# Fitting a minibinder to aspartate-semialdehyde dehydrogenase

A surface that mixes greasy side chains with exposed polar groups poses an awkward chemical problem. A binder must cover the hydrophobic patches while supplying partners for the hydrogen-bonding groups it takes away from water. This site on aspartate-semialdehyde dehydrogenase from Sphingomonadales, built from strands and loops, presented that problem to a 70-residue minibinder.

Target sequence: MTIRAVILLAAALSASACGQGKPGNNDGTSAGSAPAAAATPHGGYTLSGVGIEPGLRFGMALEKARSAADKAFGPSSGQSRNEECGAGPMEFVAYQGLQLAFQDGKFVGWSLGGRTPPLRTAGGLAIGTARDELGDLTIDEESSLGPEFSIGEVGGVLGEDDRVTALWAGLACQFR

Starting binder: MLEAELRKKPAESNNFFFILQNAPYSPEMRRKLLERYKRKYEEEVKEKGKASPEARQQFYAAAYAFYFGD

Predicted complex (target, then binder):
């Protein structure tokens, strides 16, 4: 009576090994390889200066970007158009505290003004990040929305509690 | 007077309005933002005879967030 293999089988299989281990084999260039998965414990998506990784890169066709965002964040919570943006007409699609901006049928920018969806940059920058966690940055204390900073191509502003209250990247309708 | 105008001309959508509506600004901060953008709007009117679409939209967005925001 040595057929107890059934017990051992159930424990071994799910955790294994199926896909971790060999990142970056196919990249010929190191310039574009951000390890988004390693830096993003929340939701599997990472804010960046070029979009929202994975799958939402600036320059994407609007229909493709909306489809990807719907899958990532659920149905949009609002859509709108503004004919009088400084850079010309733009469209916007909101996903709760996240807004995507489109121009000429292409994804061109994002803004984050809330904790849902719970998004971060690769460096951990998020709504609620404390000022002293930003490191040594030049902060424009006289900026229109409050103390303003940039980390790479990501802009942000601090609220009254000295914590990040909004983040953005790409083209904006109005931010001067 | 301004509140009545906002009831007739809701703030236009853009990323600036989105941030003002969704970010956790205190009522006092919303008032400070309104005063700031009102001043910028009035300065453009004074210098140029009318405000740019940008200044007008920012002013109305800040005002809307102050009077009708949660």
């Amino acid at each position: 009576m040595t057929i107890r293999a059934v017990i051992l089988l159930a424990a071994a299989l799910s955790a294994s090994a199926c896909g971790q281990g060999k990142p970056g084999n196919n990249d010929g260039t190191s310039a574009g390889s951000a390890p988004a998965a390693a830096a993003t414990p929340h939701g599997g998506y990472t804010l960046s200066g070029v979009g929202i990784e994975p799958g939402l890169r600036f320059g994407m066709a609007l229909e493709k970007a909306r489809s990807a965002a719907d899958k990532a964040f659920g149905p949009s919570s609002g859509q709108s158009r503004n004919e009088e943006c400084g850079a010309g007409p733009m469209e916007f699609v909101a996903y709760q505290g996240l807004q995507l901006a489109f121009q000429d049928g292409k994804f061109v920018g994002w803004s984050l003004g809330g904790r849902t969806p719970p998004l971060r940059t690769a460096g951990g920058l998020a709504i609620g990040t404390a000022r002293d966690e930003l490191g040594d940055l030049t902060i424009d204390e006289e900026s229109s929305l409050g103390p303003e900073f940039s980390i790479g191509e990501v802009g942000g502003v601090l609220g009254e509690d000295d914590r990040v209250t909004a983040l953005w990247a790409g083209l904006a309708c109005q931010f001067r | 007077m301004l509140e009545a105008e906002l009831r007739k001309k809701p703030a236009e959508s853009n990323n600036f309005f989105f941030i003002l509506q969704n970010a956790p600004y205190s009522p006092e901060m919303r008032r400070k933002l309104l005063e700031r953008y009102k001043r910028k709007y009035e300065e453009e009117v004074k210098e140029k005879g009318k405000a740019s679409p940008e200044a007008r939209q920012q002013f109305y967005a800040a005002a809307y967030a102050f009077y009708f925001g949660d």

Every structure and binding effect described here came from computation, not experiment. A script chose replacements in the binder, and each candidate was built on and compared with the best design so far, called the reference.

## I19E

With I19E, predicted binding weakened sharply relative to the reference. The binder's Ile19 had rested against target Ala166 and Phe175, and the glutamate candidate could not be placed reliably. Burying a charge in that hydrophobic patch was probably costly.

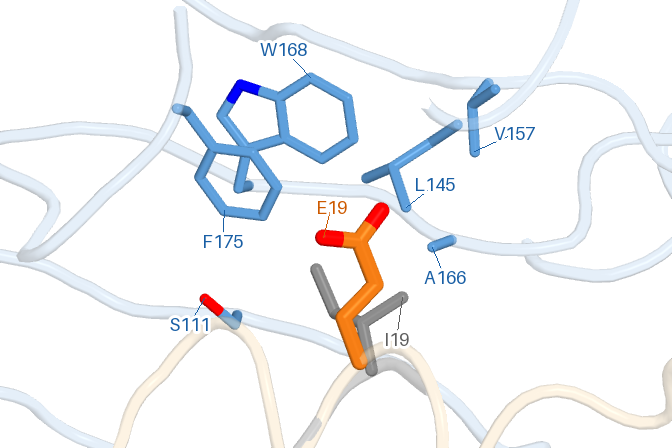
I19E overlaid on the earlier pose near target Ala166 and Phe175, with the old side chain gray, the new one orange and target residues blue. Here and below, any dashes link polar atoms that lie close in one sampled model; the description keeps to bonds found in a majority of the models.

## N14Y

Our calculations indicated that N14Y disfavored complex formation. The binder's Asn14 had sat against target Phe92 and Cys173, whereas tyrosine left the pose uncertain, perhaps because its ring needed more room.

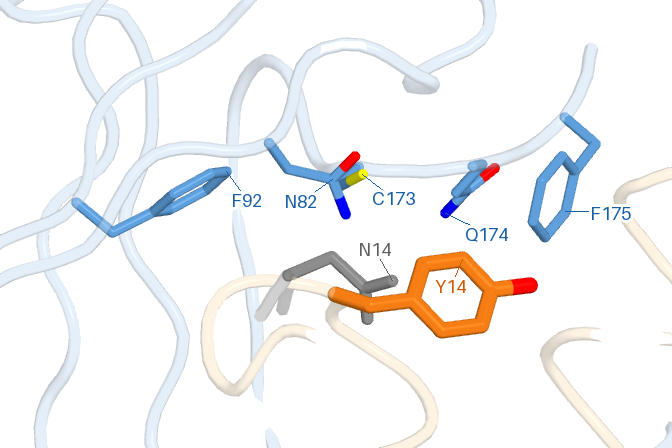
N14Y beside target Phe92 and Cys173.

## M29R

M29R was predicted to benefit binding and became the reference. On the binder's third helix, arginine kept methionine's contact with target Glu160 and added a hydrogen bond to the Ser144 backbone. A positive donor plausibly suited this acidic neighborhood, although binder Arg36 lost its own bond to Ser144 and binder Ala23 its bond to target Gly113.

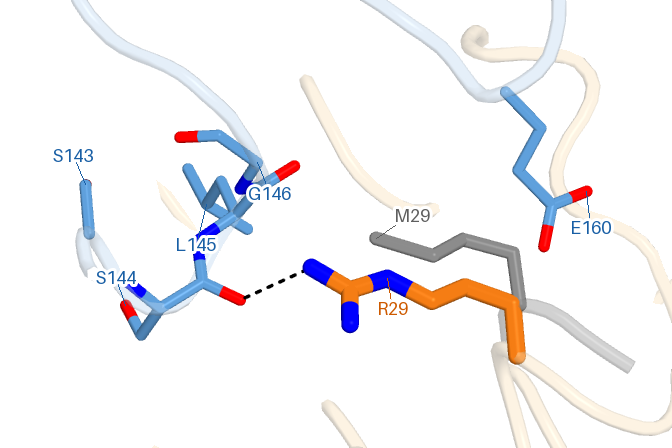
M29R near target Ser144 and Glu160.

## Y25R

Predicted binding fell steeply with Y25R. The binder's loop residue Tyr25 had hydrogen-bonded to the backbone of target Leu145, and arginine gave no dependable pose. Arginine can also donate hydrogen bonds, so the rigid ring may have mattered for positioning.

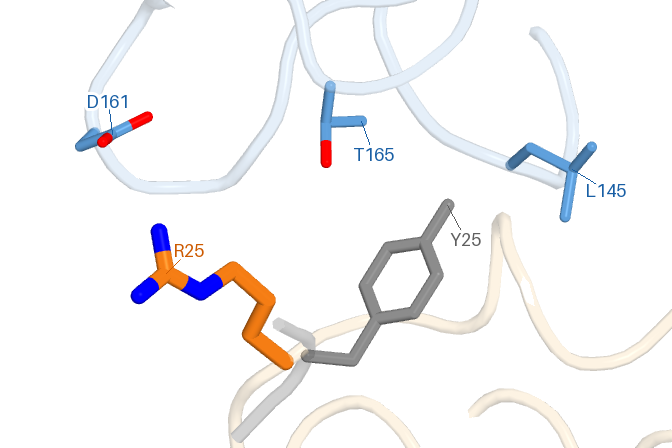
Y25R overlaid on the earlier pose near target Leu145, Asp161 and Thr165.

## F18S and L20V

In our calculations, F18S with L20V strongly disfavored the complex. On the binder's second helix, Phe18 had covered target Gly97, Leu98, Gln99 and Ser111, while Leu20 met target Leu145. Shrinking both left no credible pose, probably through lost hydrophobic contact, though their shares could not be separated.

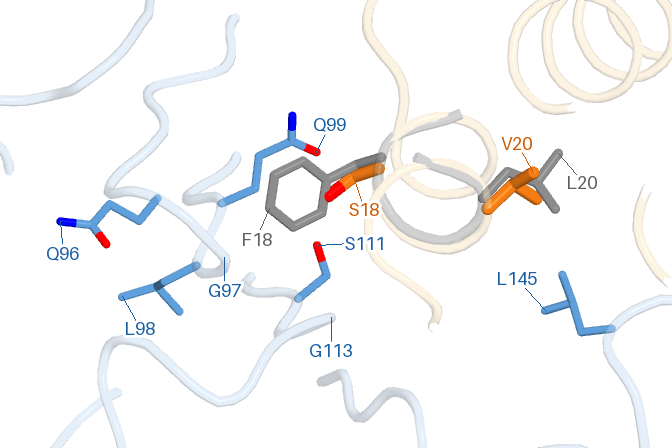
F18S and L20V with target Gly97, Leu98, Gln99, Ser111 and Leu145.

## A23Q

A23Q was predicted to help binding and was carried forward. Alanine in this binder loop had simply leaned on target Thr165, but glutamine also hydrogen-bonded to its side chain and backbone. The amide's reach likely outweighed the loss of contact between target Leu145 and binder Ile19 and Leu20.

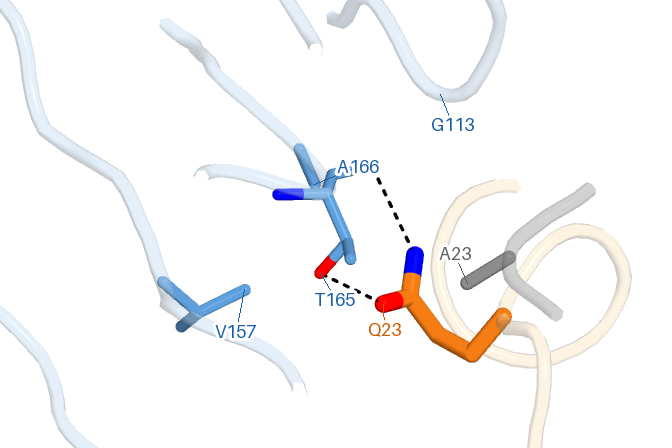
A23Q beside target Thr165 and Ala166.

## F16A and F18W

The pair F16A and F18W greatly weakened predicted binding, and no trustworthy pose emerged. Alanine removed the binder ring that had met target Leu145, while tryptophan enlarged the one lying over target Gly97 through Gln99. A gap, crowding or both could have been responsible.

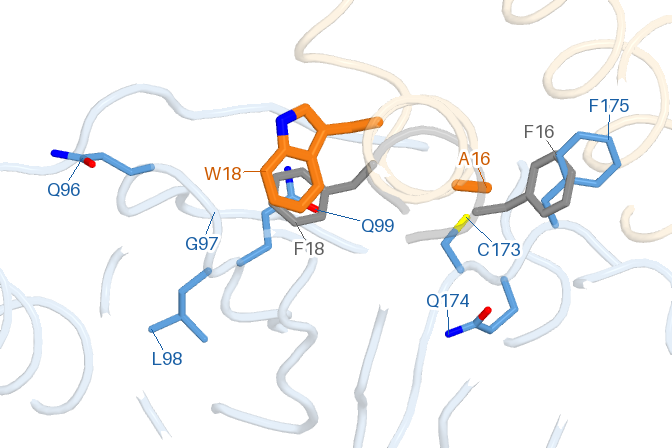
F18W and F16A with target Gly97, Leu98, Gln99 and Phe175.

## S13V and N15I

Calculations indicated that S13V with N15I disfavored association. The binder's Val13 touched target Phe92 but lacked serine's hydrogen bond to target Ser80. Binder Ile15 traded target Ala172 for neighbors including Leu145 and Trp168, and bonded to Cys173 through its backbone. The pose shifted, suggesting that added hydrophobic contact did not make up for the polar side chains.

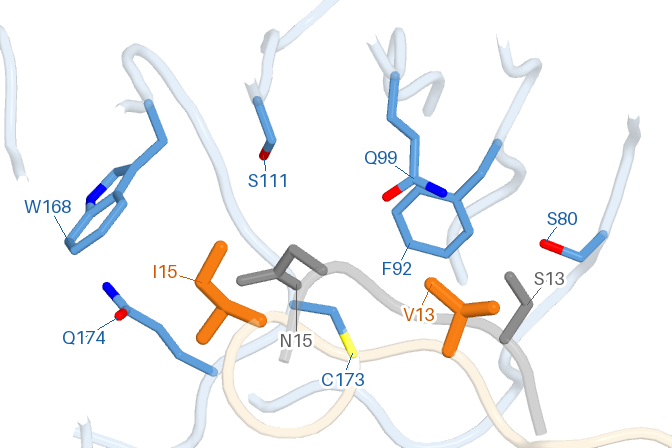
N15I and S13V among target Ser80, Phe92, Trp168 and Cys173.

## N14F

N14F was predicted to be highly detrimental to binding. The binder's new ring met target Phe175 instead of Phe92 and Cys173, and neighboring Ser13 lost its hydrogen bond to target Ser80. As with tyrosine, bulk seemed a poor fit for this loop.

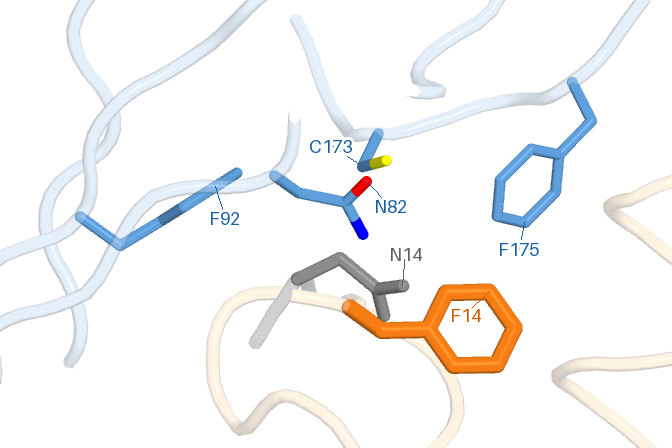
N14F near target Phe92, Cys173 and Phe175.

## N14S

N14S improved predicted binding and became the reference. The binder's serine stayed against target Cys173, hydrogen-bonded to Gln174 and used its backbone to bond to Gln99. Binder Glu12 also no longer sat near the like-charged target Glu84. A small polar residue apparently fitted where rings had not.

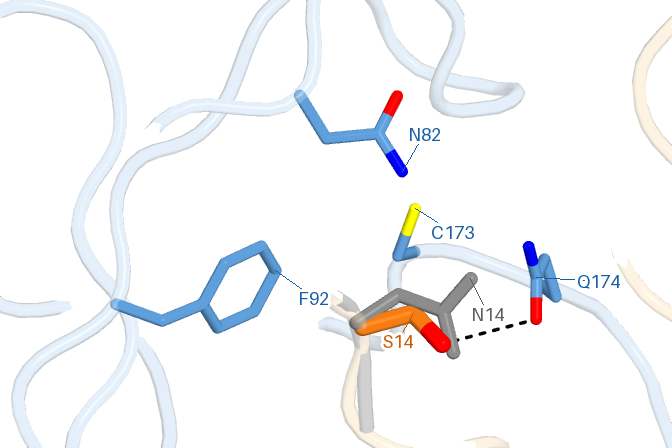
N14S beside target Cys173 and Gln174.

## I19W

Our calculations had I19W strongly disfavoring the complex. The binder's tryptophan kept target Ala166 but exchanged Ser111 and Trp168 for Leu145 and Phe175, while binder Arg29 lost its bond to target Ser144. Taken with I19E, this suggested that both size and hydrophobicity mattered here.

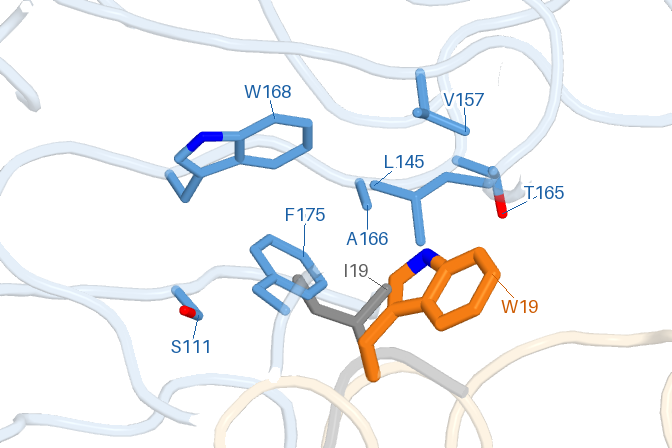
I19W among target Ser111, Leu145, Ala166, Trp168 and Phe175.

## S14L and Q58W

Together, S14L and Q58W were predicted to harm binding severely, and the pose became unreliable. The binder's Ser14 had hydrogen-bonded to target Gln174, and its Gln58 to the Phe175 backbone. Both polar residues gave way to larger, greasier ones, so either could have caused the loss.

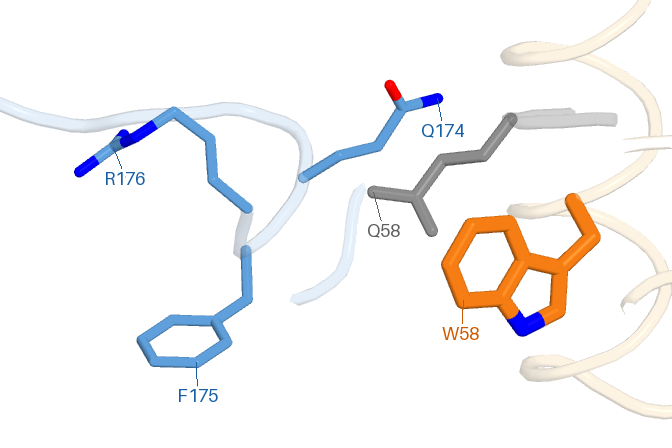
Q58W overlaid on the earlier pose near target Gln174, Phe175 and Arg176.

## E54H

Predicted binding was essentially unchanged by E54H, so the reference stood. On the binder's fourth helix, histidine kept glutamate's contact with target Gln174 and added a hydrogen bond to it. That bond may only have replaced one to water.

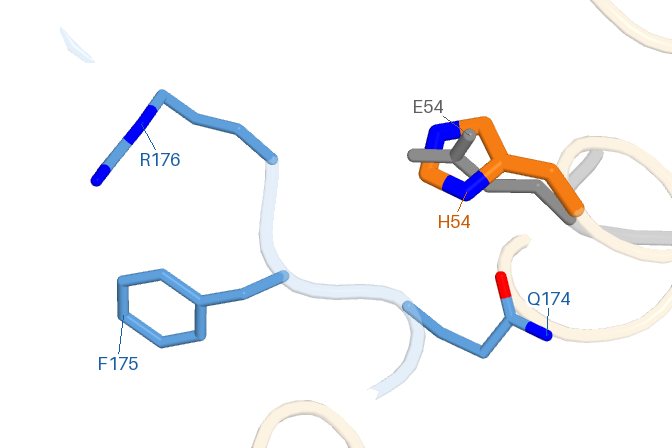
E54H beside target Gln174 and Phe175.

## R56I

By our calculations, R56I disfavored complex formation. The binder's Arg56 had formed a salt bridge with target Glu84, whereas isoleucine made no lasting target contact. Losing the charge pair was the likely cause.

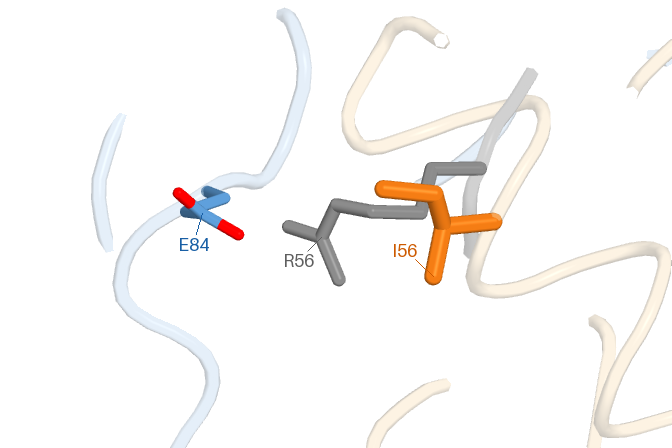
R56I opposite target Glu84.

## R36H and E54N

R36H with E54N was predicted to aid binding, and both were carried forward. The binder's His36 lay against target Ser144, as arginine had. Its Asn54 kept target Gln174 and added contact with Phe175, including a hydrogen bond to that residue's backbone. Binder Asn15 also gained a bond to the target Leu171 backbone. These bonds offered a plausible explanation, but neither replacement was tested alone.

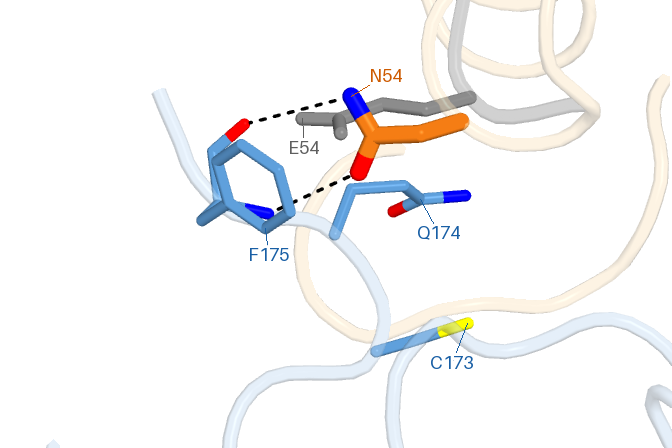
E54N near target Gln174 and Phe175.

## Q23A and H36R

Predicted binding weakened with Q23A and H36R, which restored two starting residues. The binder's Ala23 only grazed target Thr165, without glutamine's hydrogen bonds, while position 36 still touched target Ser144. The earlier gain from A23Q pointed toward the lost amide, though H36R might have contributed.

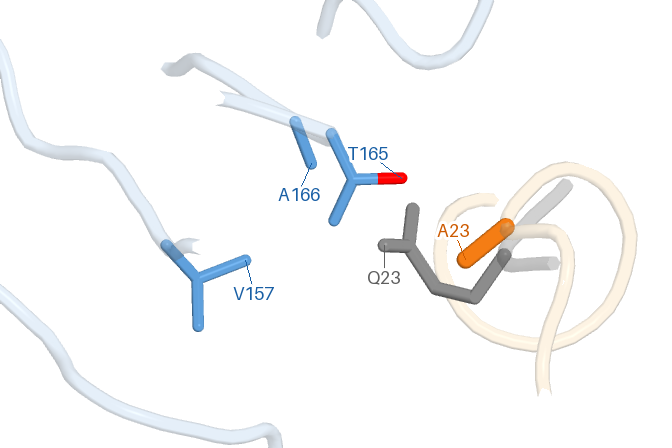
Q23A beside target Thr165 and Ala166.

## F18L and N54Y

Calculations indicated that F18L with N54Y heavily disfavored the complex. The binder's Leu18 touched target Ser111 and Gly113 but left Gly97 through Gln99, and Tyr54 lacked asparagine's bond to the target Phe175 backbone. The pose shifted and binder Ser14 and Asn15 lost hydrogen bonds, a disruption that could not be pinned on either replacement alone.

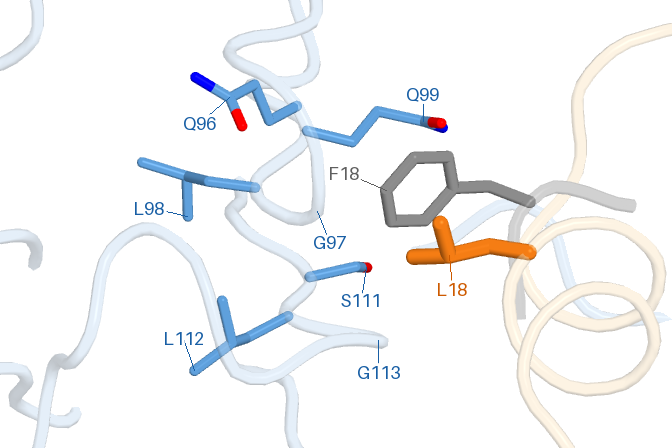
F18L near target Gly97, Leu98, Gln99, Ser111 and Gly113.

## L20Q

L20Q was predicted to be very damaging to binding, with no well-defined pose. The binder's Leu20 had only brushed target Leu145, so the contacts did not explain the result. Leucine may have supported the binder's own fold.

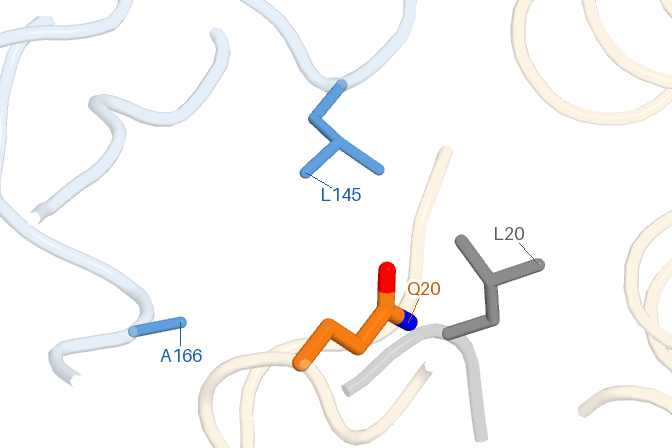
L20Q overlaid on the earlier pose near target Leu145 and Ala166.

## What this target wants

The best design carried N14S, A23Q, M29R, R36H and E54N. It had a confidently modelled interface and was predicted to bind far better than the starting binder.

Final binder: MLEAELRKKPAESSNFFFILQNQPYSPERRRKLLEHYKRKYEEEVKEKGKASPNARQQFYAAAYAFYFGD

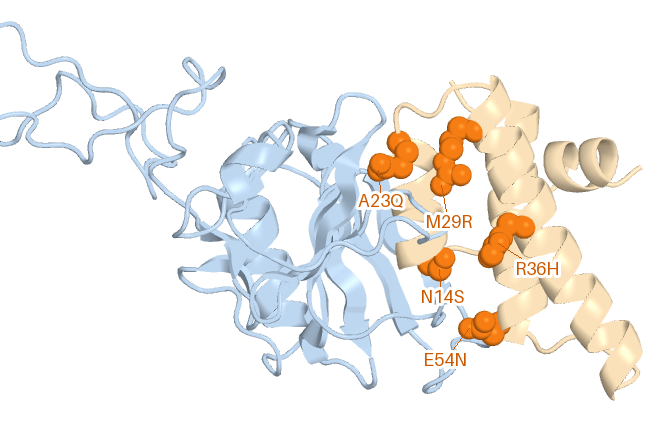
The final complex, with the target pale blue, the binder pale orange and side chains that differ from the start as orange spheres.

The predictions favored a closely fitted hydrophobic center on the binder's second helix: Phe18 over target Gly97 through Gln99, and a medium-sized aliphatic Ile19 against target Ser111 and Trp168. They also favored keeping binder Leu20 and Tyr25. The case for Phe18 rested on paired replacements only.

Around that center, they favored polar binder side chains of suitable reach: a small Ser14 by target Gln174, Gln23 for target Thr165, Arg29 for the target Ser144 backbone, and a positive Arg56 opposite target Glu84. Binder Asn54, bonded to the target Phe175 backbone, was favored in combination with His36.

The changes to avoid, according to these predictions, were aromatic bulk at binder position 14, a negative charge or an oversized ring at 19, and trading polar anchors for greasy side chains.